# Nanobody variants against a Galeoidea interleukin-8-like protein

The target is an interleukin-8-like protein from Galeoidea.

Target sequence: MNSKVTLIILILFALYMDSTQAGRTGMNLRCNCIKTRSKPIHPKLIQDIKILKSRPHCPNVEIIVSVKGNEVCLNPKALWVKMIVNSFFKKQMNFSEEKADV

Starting nanobody, numbered sequentially along the chain: EVQLVESGGGLVQPGRSLTLSCAASGFVSEGDMMGWYRQAPGKQRELVAAIWFVFTHYADSVKGRFTISRDNAKNSIYLQMNSLRPEDTALYYCALARDPFYFSKADDFIYWGQGTQVTVSS

In silico complex, binder last:
């Protein structure tokens, strides 16, 4: 199974889950991340990446990675995090026509 | 401990190309963030490009014109500078941070090379 495709599906599901929790608007209780890690993680240890955009119940962009089966929230303002996220989006945009397989 | 030696600077005409090299002596791992800063007279030093593992970052002013690359076998990074403009005139510094968190931050956590001058003028 392609971890990039799985990440996209999880992002869509997380957005859906956020909207169903709309009754607690204005509080950061709907964000998945309470704290973020700023120290770098070796990219080979990252098994999966979830990227959650700013939304009504959580104004923060959340970058959540899976490391050894545990989820870790990353600081989206850190340069190294931006570099990983940008690379991921580039690869997703380049999957358009060339093939359908994962 | 690491020492960085830049080369490849010079005087070129606008629209031309130049390649900067930075050779590192000492231990360097892919987990170290390396890159290029530049400083024009009277201006603050600014990040131009960075590389960490296979990931790259570019300042908006150089996107599409400059390309950073790394050759791990030679412990070197390169900056290919195409379509050079007079505003690219600056002293270019190679930089390395052991902790990528600090790369876009204060100098105390960055190893610096001596700089190589790039002058773009008619």
């Amino acid at each position: 199974m392609n971890s990039k495709v799985t990440l996209i599906i999880l992002i869509l599901f997380a957005l859906y889950m956020d909207s169903t929790q709309a009754g607690r608007t204005g509080m950061n209780l709907r964000c998945n991340c309470i704290k973020t890690r700023s120290k770098p993680i070796h990219p080979k240890l990252i098994q999966d990446i979830k990227i959650l955009k700013s939304r009504p119940h959580c104004p923060n962009v959340e970058i959540i990675v899976s490391v050894k089966g545990n989820e870790v929230c990353l600081n989206p303002k850190a340069l190294w995090v931006k570099m990983i996220v940008n690379s991921f989006f580039k690869k997703q945009m380049n999957f358009s026509e060339e093939k359908a397989d994962v | 401990e690491v020492q960085l030696v830049e080369s490849g600077g010079g005087l070129v005409q606008p629209g031309r190309s130049l390649t900067l090299s930075c050779a590192a002596s000492g231990f360097v791992s892919e987990g170290d963030m390396m890159g290029w800063y530049r400083q024009a007279p009277g201006k603050q030093r600014e990040l131009v490009a960075a590389i960490w593992f296979v990931f790259t970052h570019y300042a908006d002013s150089v996107k599409g014109r400059f390309t950073i690359s790394r050759d791990n076998a030679k412990n070197s990074i390169y900056l290919q500078m195409n379509s050079l403009r007079p505003e690219d005139t600056a002293l270019y510094y190679c930089a390395l941070a052991r902790d990528p968190f600090y790369f876009s931050k204060a100098d105390d956590f960055i190893y610096w090379g001596q700089g190589t001058q790039v002058t773009v003028s008619s």

All structures and binding effects described here are computed predictions, not measurements.

## The CDR loops and the target's helical surface

Trial 1, p.Met33Ile/p.Trp52Tyr/p.Phe55Val, is expected to be a weaker binder than the starting nanobody, which remains the working design. Before mutation, Met33 in CDR1 lies against target Leu79, Trp80 and Met83. In CDR2, Trp52 meets target Pro43, Trp80 and Ile84, while Phe55 covers target Pro43, Met83, Ile84 and Ser87. Shorter side chains may fit this largely hydrophobic surface less well, but the variant cannot be placed reliably, so its contacts are unknown.

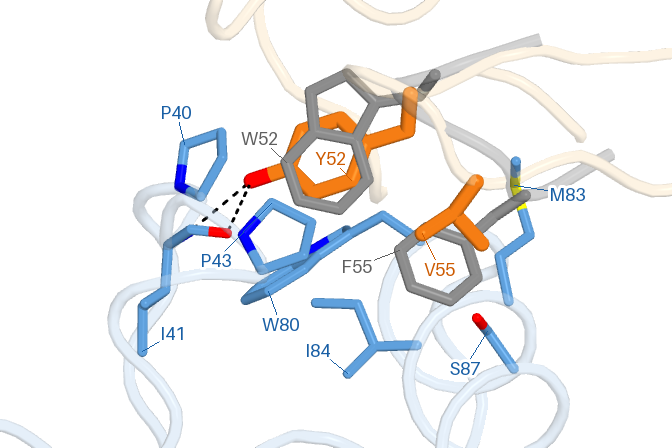
Mutations p.Trp52Tyr/p.Phe55Val, with old side chains in gray, new ones in orange, and target residues including Pro43, Trp80 and Met83 in blue. Throughout, dashed lines are the polar contacts of just the one model drawn; the text counts only contacts that most of the models share.

Trial 2, p.Phe53Leu/p.Asp99Arg, comes out behind in the prediction. Binder Phe53 rests on target His42 and Pro43, and Asp99 in CDR3 grazes target Pro40. Either losing the ring or reversing the charge could be responsible, and the variant's position is too uncertain to tell.

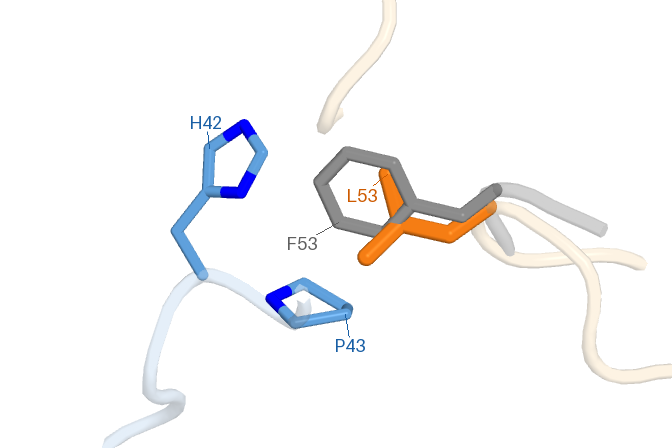
Mutation p.Phe53Leu, overlaid on the working design's pose, beside target His42 and Pro43.

In trial 3, p.Trp52Val/p.Phe55Val leaves predicted binding about the same and is not carried forward. Val55 keeps the phenylalanine's partners, whereas Val52 trades the tryptophan's for target Pro40. Binder Phe53 gains target Pro40 and Ile41, but binder Met33 loses target Trp80 and binder Phe101 loses target Ser38. These gains and losses may roughly cancel.

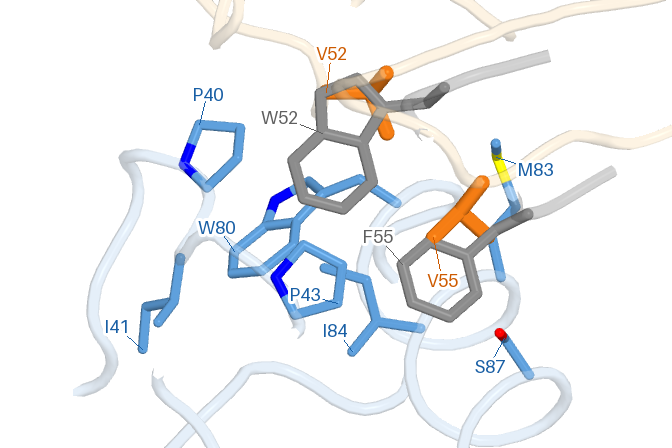
Mutations p.Trp52Val/p.Phe55Val with target Pro40, Ile41, Pro43, Trp80 and Met83.

Trial 4, p.Asp99Ile/p.Ser104Thr, is expected to hurt. In the working design, Asp99 only skims target Pro40, and Ser104 sits against target Leu79. Both replacements branch close to the backbone, which might constrain CDR3, though there is no dependable model of the complex to show this.

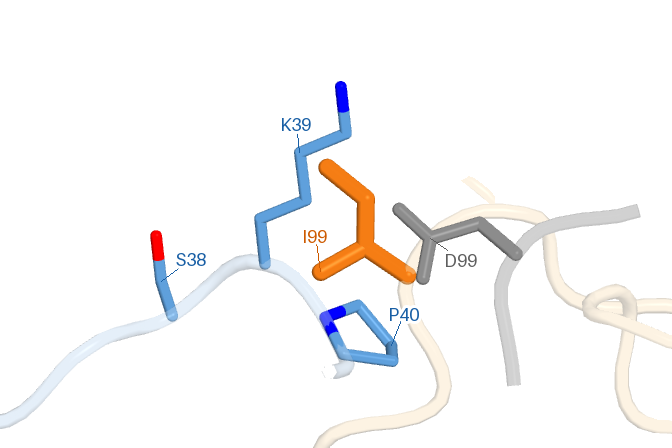
Mutation p.Asp99Ile near target Ser38, Lys39 and Pro40.

Trial 5, p.His57Tyr, comes out level in the prediction, and the working design keeps histidine. Either ring at this CDR2 position lies against target Leu79 and Met83. Those hydrophobic side chains appear to accept both flat surfaces, with no evident benefit from the tyrosine hydroxyl.

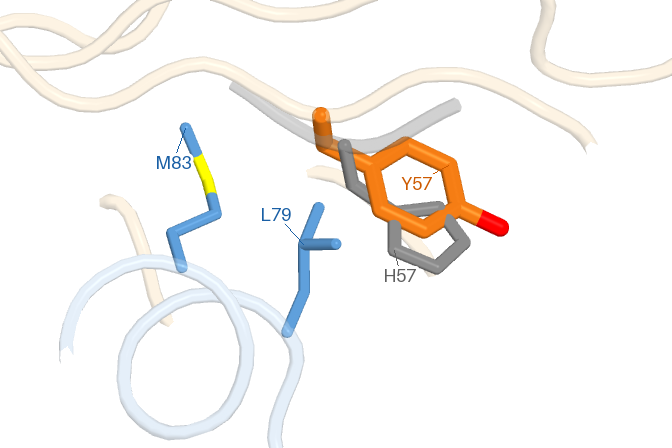
Mutation p.His57Tyr beside target Leu79 and Met83.

With p.Trp52Phe in trial 6, the modelled interface deteriorates. Tryptophan spans target Pro43, Trp80 and Ile84, whereas the phenylalanine variant has no well-defined placement. An aromatic ring alone is apparently not enough here. Size is not a full explanation either, since the smaller valine is tolerated alongside Val55 in trial 3.

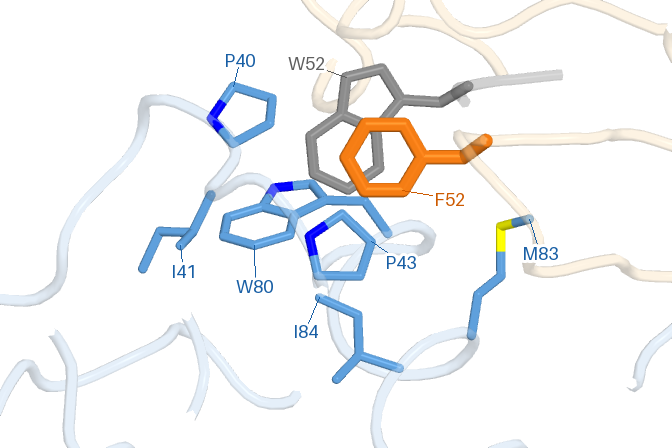
Mutation p.Trp52Phe among target residues including Pro43, Trp80 and Ile84.

Trial 7, p.Trp52Leu/p.Phe53Asn/p.Tyr102Leu, is expected to give a weaker binder. It removes the neighbouring CDR2 rings that meet target His42, Pro43, Trp80 and Ile84, along with a CDR3 tyrosine that has no consistent target partner. The CDR2 changes are therefore the likelier cause, but the mutations are not separated and the new contacts are uncertain.

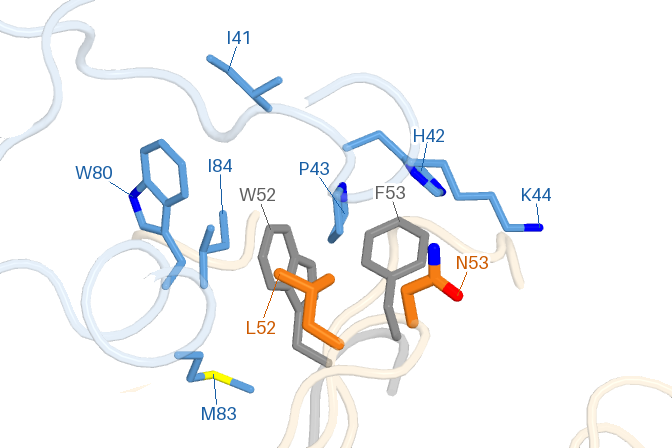
Mutations p.Trp52Leu/p.Phe53Asn with target His42, Pro43, Trp80 and Ile84.

Trial 8, p.Ala50Gly/p.Thr56Pro/p.Phe103Met, comes out far behind in the prediction. Binder Ala50 and Thr56 merely brush target Met83, as Phe103 does target Leu79, and the variant cannot be positioned with confidence. Such light contacts do not explain so large a loss. Glycine loosens a backbone and proline restricts it, so a change in CDR2 shape is one possibility.

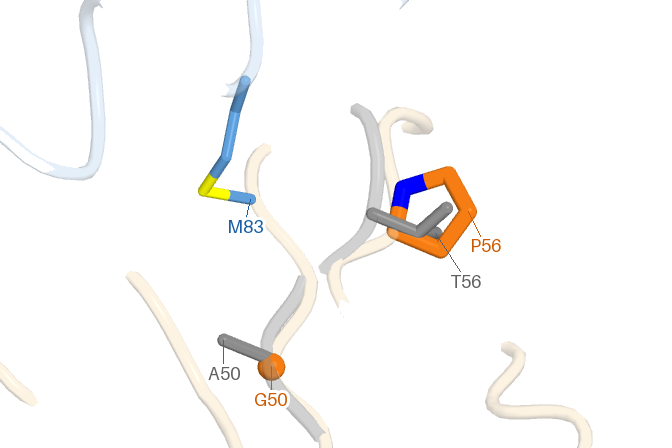
Mutations p.Ala50Gly/p.Thr56Pro, overlaid on the working design's pose, near target Met83.

## CDR3, the target's Ser38–Pro40 loop and Leu79

In trial 9, p.Pro100Ala is expected to help, and it enters the working design. Binder Pro100 presses against target Pro40, while alanine makes only glancing contact with target Pro40 and Trp80. Binder Trp52 now reaches Pro40 as well. Removing the proline ring may give CDR3 the room or flexibility to let the target loop settle against the tryptophan, so the benefit may arise away from the mutated residue.

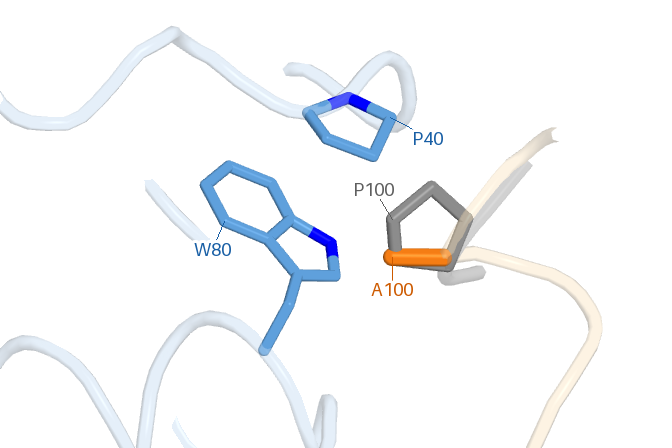
Mutation p.Pro100Ala beside target Pro40 and Trp80.

With p.Phe101Met/p.Ser104Asp in trial 10, the modelled interface improves greatly, and both mutations are carried forward. Binder Phe101 contacts target Ser38 and Pro40 at this stage, and the more flexible methionine adds Lys39. Asp104 keeps serine's contact with target Leu79 and also forms a hydrogen bond to its backbone, a role that suits a carboxylate as a strong acceptor. Elsewhere, binder Asp99 gains a salt bridge to target Lys39. These polar interactions plausibly anchor CDR3, although this trial cannot divide the credit between the mutations.

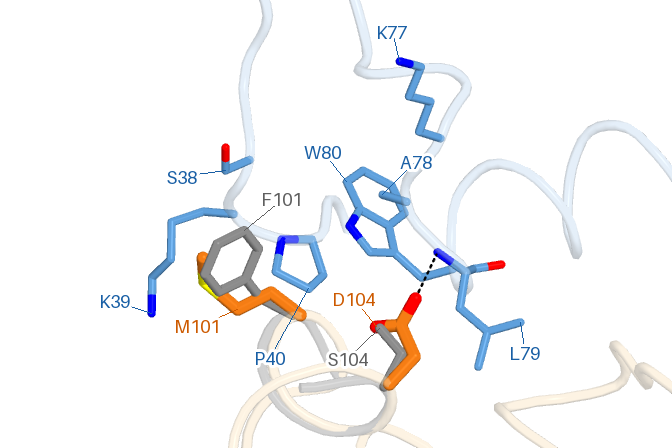
Mutations p.Phe101Met/p.Ser104Asp with target Ser38, Lys39, Pro40 and Leu79.

Trial 11, p.Phe55Tyr/p.Ala100Gly/p.Asp104Ser, is expected to be a much weaker binder than the updated working design. Tyr55 brings a hydroxyl to a mostly nonpolar patch and loses target Ile84. Gly100 only grazes target Pro40, against which Ala100 has by now settled. Ser104 loses both the hydrogen bond and the steady contact with target Leu79, and binder Met101 leaves target Ser38 and Lys39. Any of these losses could contribute.

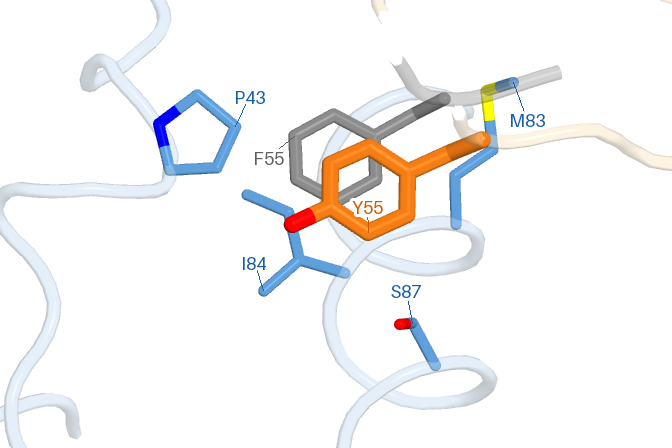
Mutation p.Phe55Tyr with target Pro43, Met83, Ile84 and Ser87.

Trial 12, p.Asp104Leu, comes out far behind in the prediction. Leucine still lies against target Leu79, but its side chain cannot form the hydrogen bond to the backbone. Binder Asp99 gains contact with target Pro40, and Ala100 with target Trp80, yet this extra packing appears to be a poor substitute for aspartate's polar chemistry.

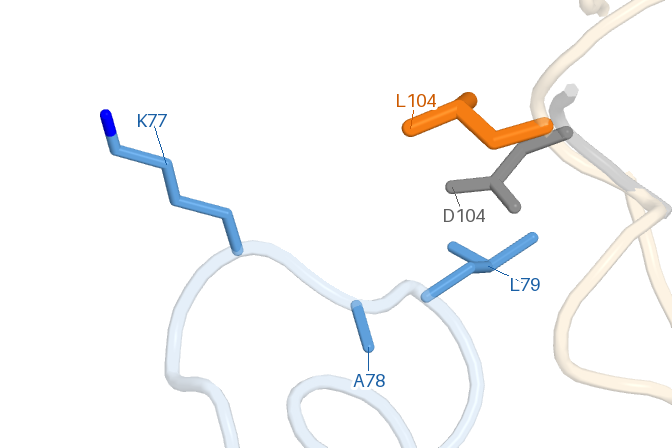
Mutation p.Asp104Leu beside target Lys77, Ala78 and Leu79.

In trial 13, p.Asp104Asn is expected to hurt greatly. Asparagine has nearly the shape of aspartate but no charge. It loses the hydrogen bond and only skims target Leu79, which also slips away from binder framework residue Leu47. Together with trial 12, this suggests that the carboxylate itself matters at position 104, beyond size or general polarity.

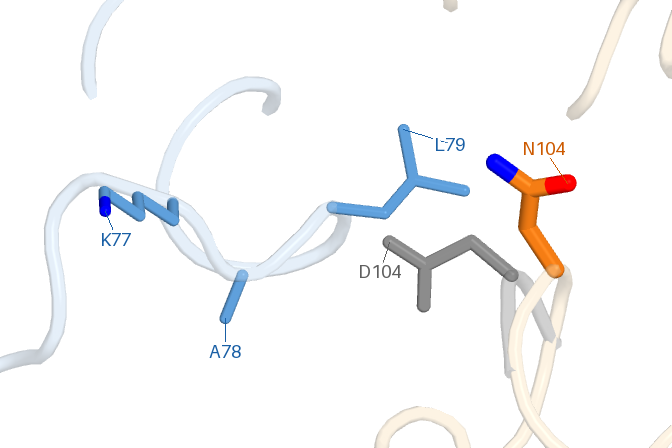
Mutation p.Asp104Asn beside target Lys77, Ala78 and Leu79.

## CDR2 and CDR3 across the helical surface and loop

With p.Phe55Arg/p.Ala100Ser in trial 14, the modelled interface deteriorates sharply. Arg55 retains target Pro43, Met83 and Ser87, and adds a hydrogen bond to Ser87, but loses Ile84. Ser100 meets target Pro40 and Trp80 only faintly, and binder Met101 loses target Lys39. The new hydrogen bond may be outweighed by the looser fit and the cost of placing a charge on a hydrophobic patch.

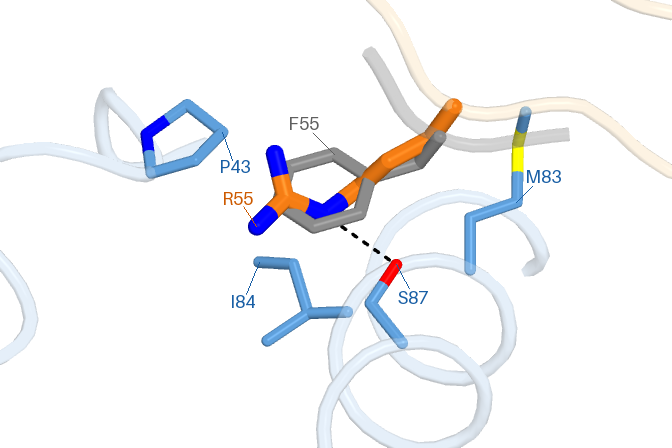
Mutation p.Phe55Arg with target Pro43, Met83, Ile84 and Ser87.

Trial 15, p.Met101Trp/p.Asp104Ile, is expected to be a far weaker binder. A bulky ring replaces the methionine lying along target Ser38, Lys39 and Pro40, and isoleucine removes the carboxylate bonded to target Leu79. No reliable bound arrangement emerges. Judging from trials 12 and 13, losing Asp104 could be enough, so the tryptophan's own effect is unknown.

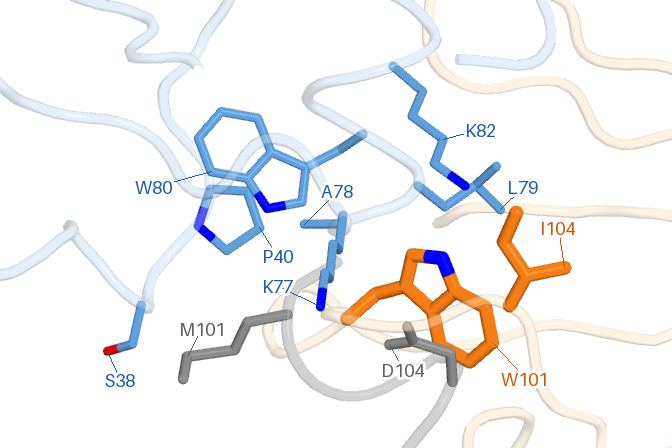
Mutations p.Met101Trp/p.Asp104Ile with target residues including Ser38, Pro40, Leu79 and Trp80.

Trial 16, p.Val54Glu/p.His57Tyr/p.Met101Glu, comes out ahead in the prediction and becomes the working design. Binder position 54 has no persistent target contact before or after. Tyr57 keeps histidine's partners, target Leu79 and Met83, while Glu101 keeps target Ser38 and Pro40 but loses Lys39. These contacts do not explain the gain. Because p.His57Tyr alone makes little difference in trial 5, longer-range attraction between the glutamates and this lysine-rich target is a plausible but untested cause.

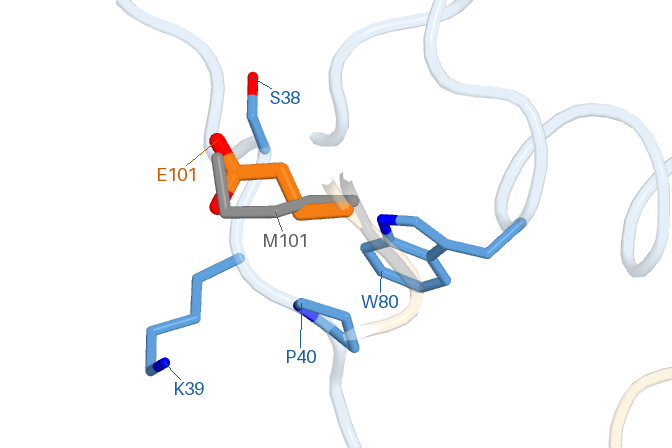
Mutation p.Met101Glu with target Ser38, Lys39, Pro40 and Trp80.

In trial 17, p.Phe55Trp/p.Tyr57Trp/p.Glu101Ser is expected to hurt severely and is not kept. Both tryptophans meet the same target residues as the rings they replace, so their bulk adds no partners. Ser101 holds target Pro40 but loses Ser38, and the salt bridge from binder Asp99 to target Lys39 disappears. A looser hold on the loop, the lost negative charge or crowding by the larger rings could each play a part.

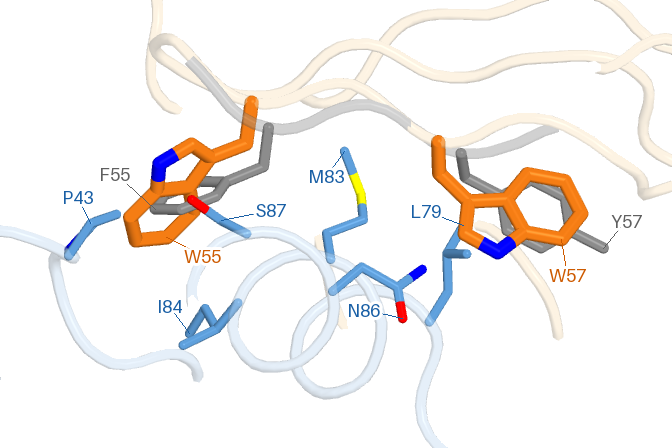
Mutations p.Phe55Trp/p.Tyr57Trp with target Pro43, Leu79, Met83, Ile84 and Ser87.

## The interface as a whole

The best design overall comes from trial 16. It differs from the start by p.Val54Glu/p.His57Tyr/p.Pro100Ala/p.Phe101Glu/p.Ser104Asp, has a confidently modelled interface, and is expected to be a much stronger binder.

Final sequence: EVQLVESGGGLVQPGRSLTLSCAASGFVSEGDMMGWYRQAPGKQRELVAAIWFEFTYYADSVKGRFTISRDNAKNSIYLQMNSLRPEDTALYYCALARDAEYFDKADDFIYWGQGTQVTVSS

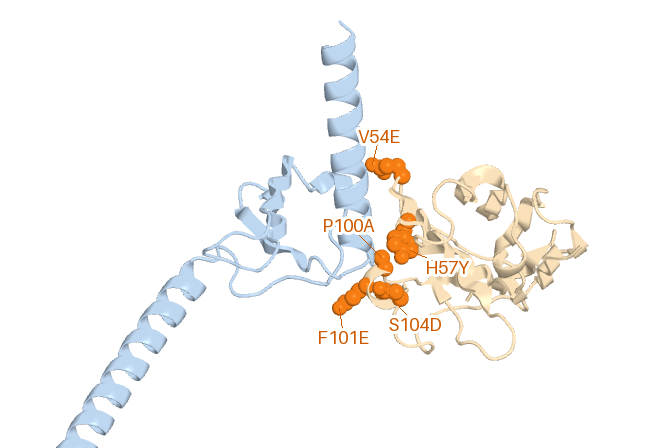
The whole final complex, with the target in pale blue, the binder in pale orange and the side chains that differ from the start as orange spheres.

Over the target's helical residues Pro43, Leu79, Trp80, Met83 and Ile84, the predictions favor hydrophobic and aromatic side chains. Binder Met33, Trp52, Phe53 and Phe55 supply these, together with tyrosine or histidine at 57, while Leu47 and Phe103 add to the contact with target Leu79.

In CDR3, the clearest preference is for aspartate at 104, next to target Leu79. Its hydrogen bond is not evident in the final model, so that bond may not be the whole reason. Along the target's Ser38–Pro40 loop, the favored designs pair binder Asp99 with target Lys39, have alanine in place of proline at 100, and carry a long, flexible methionine or glutamate at 101.

The predictions argue against neutral replacements for Asp104 and against phenylalanine at 52. With less certainty, because these are tested only in combinations, they also disfavor larger or charged residues at 55, removing the ring at 53, and introducing glycine at 50 with proline at 56.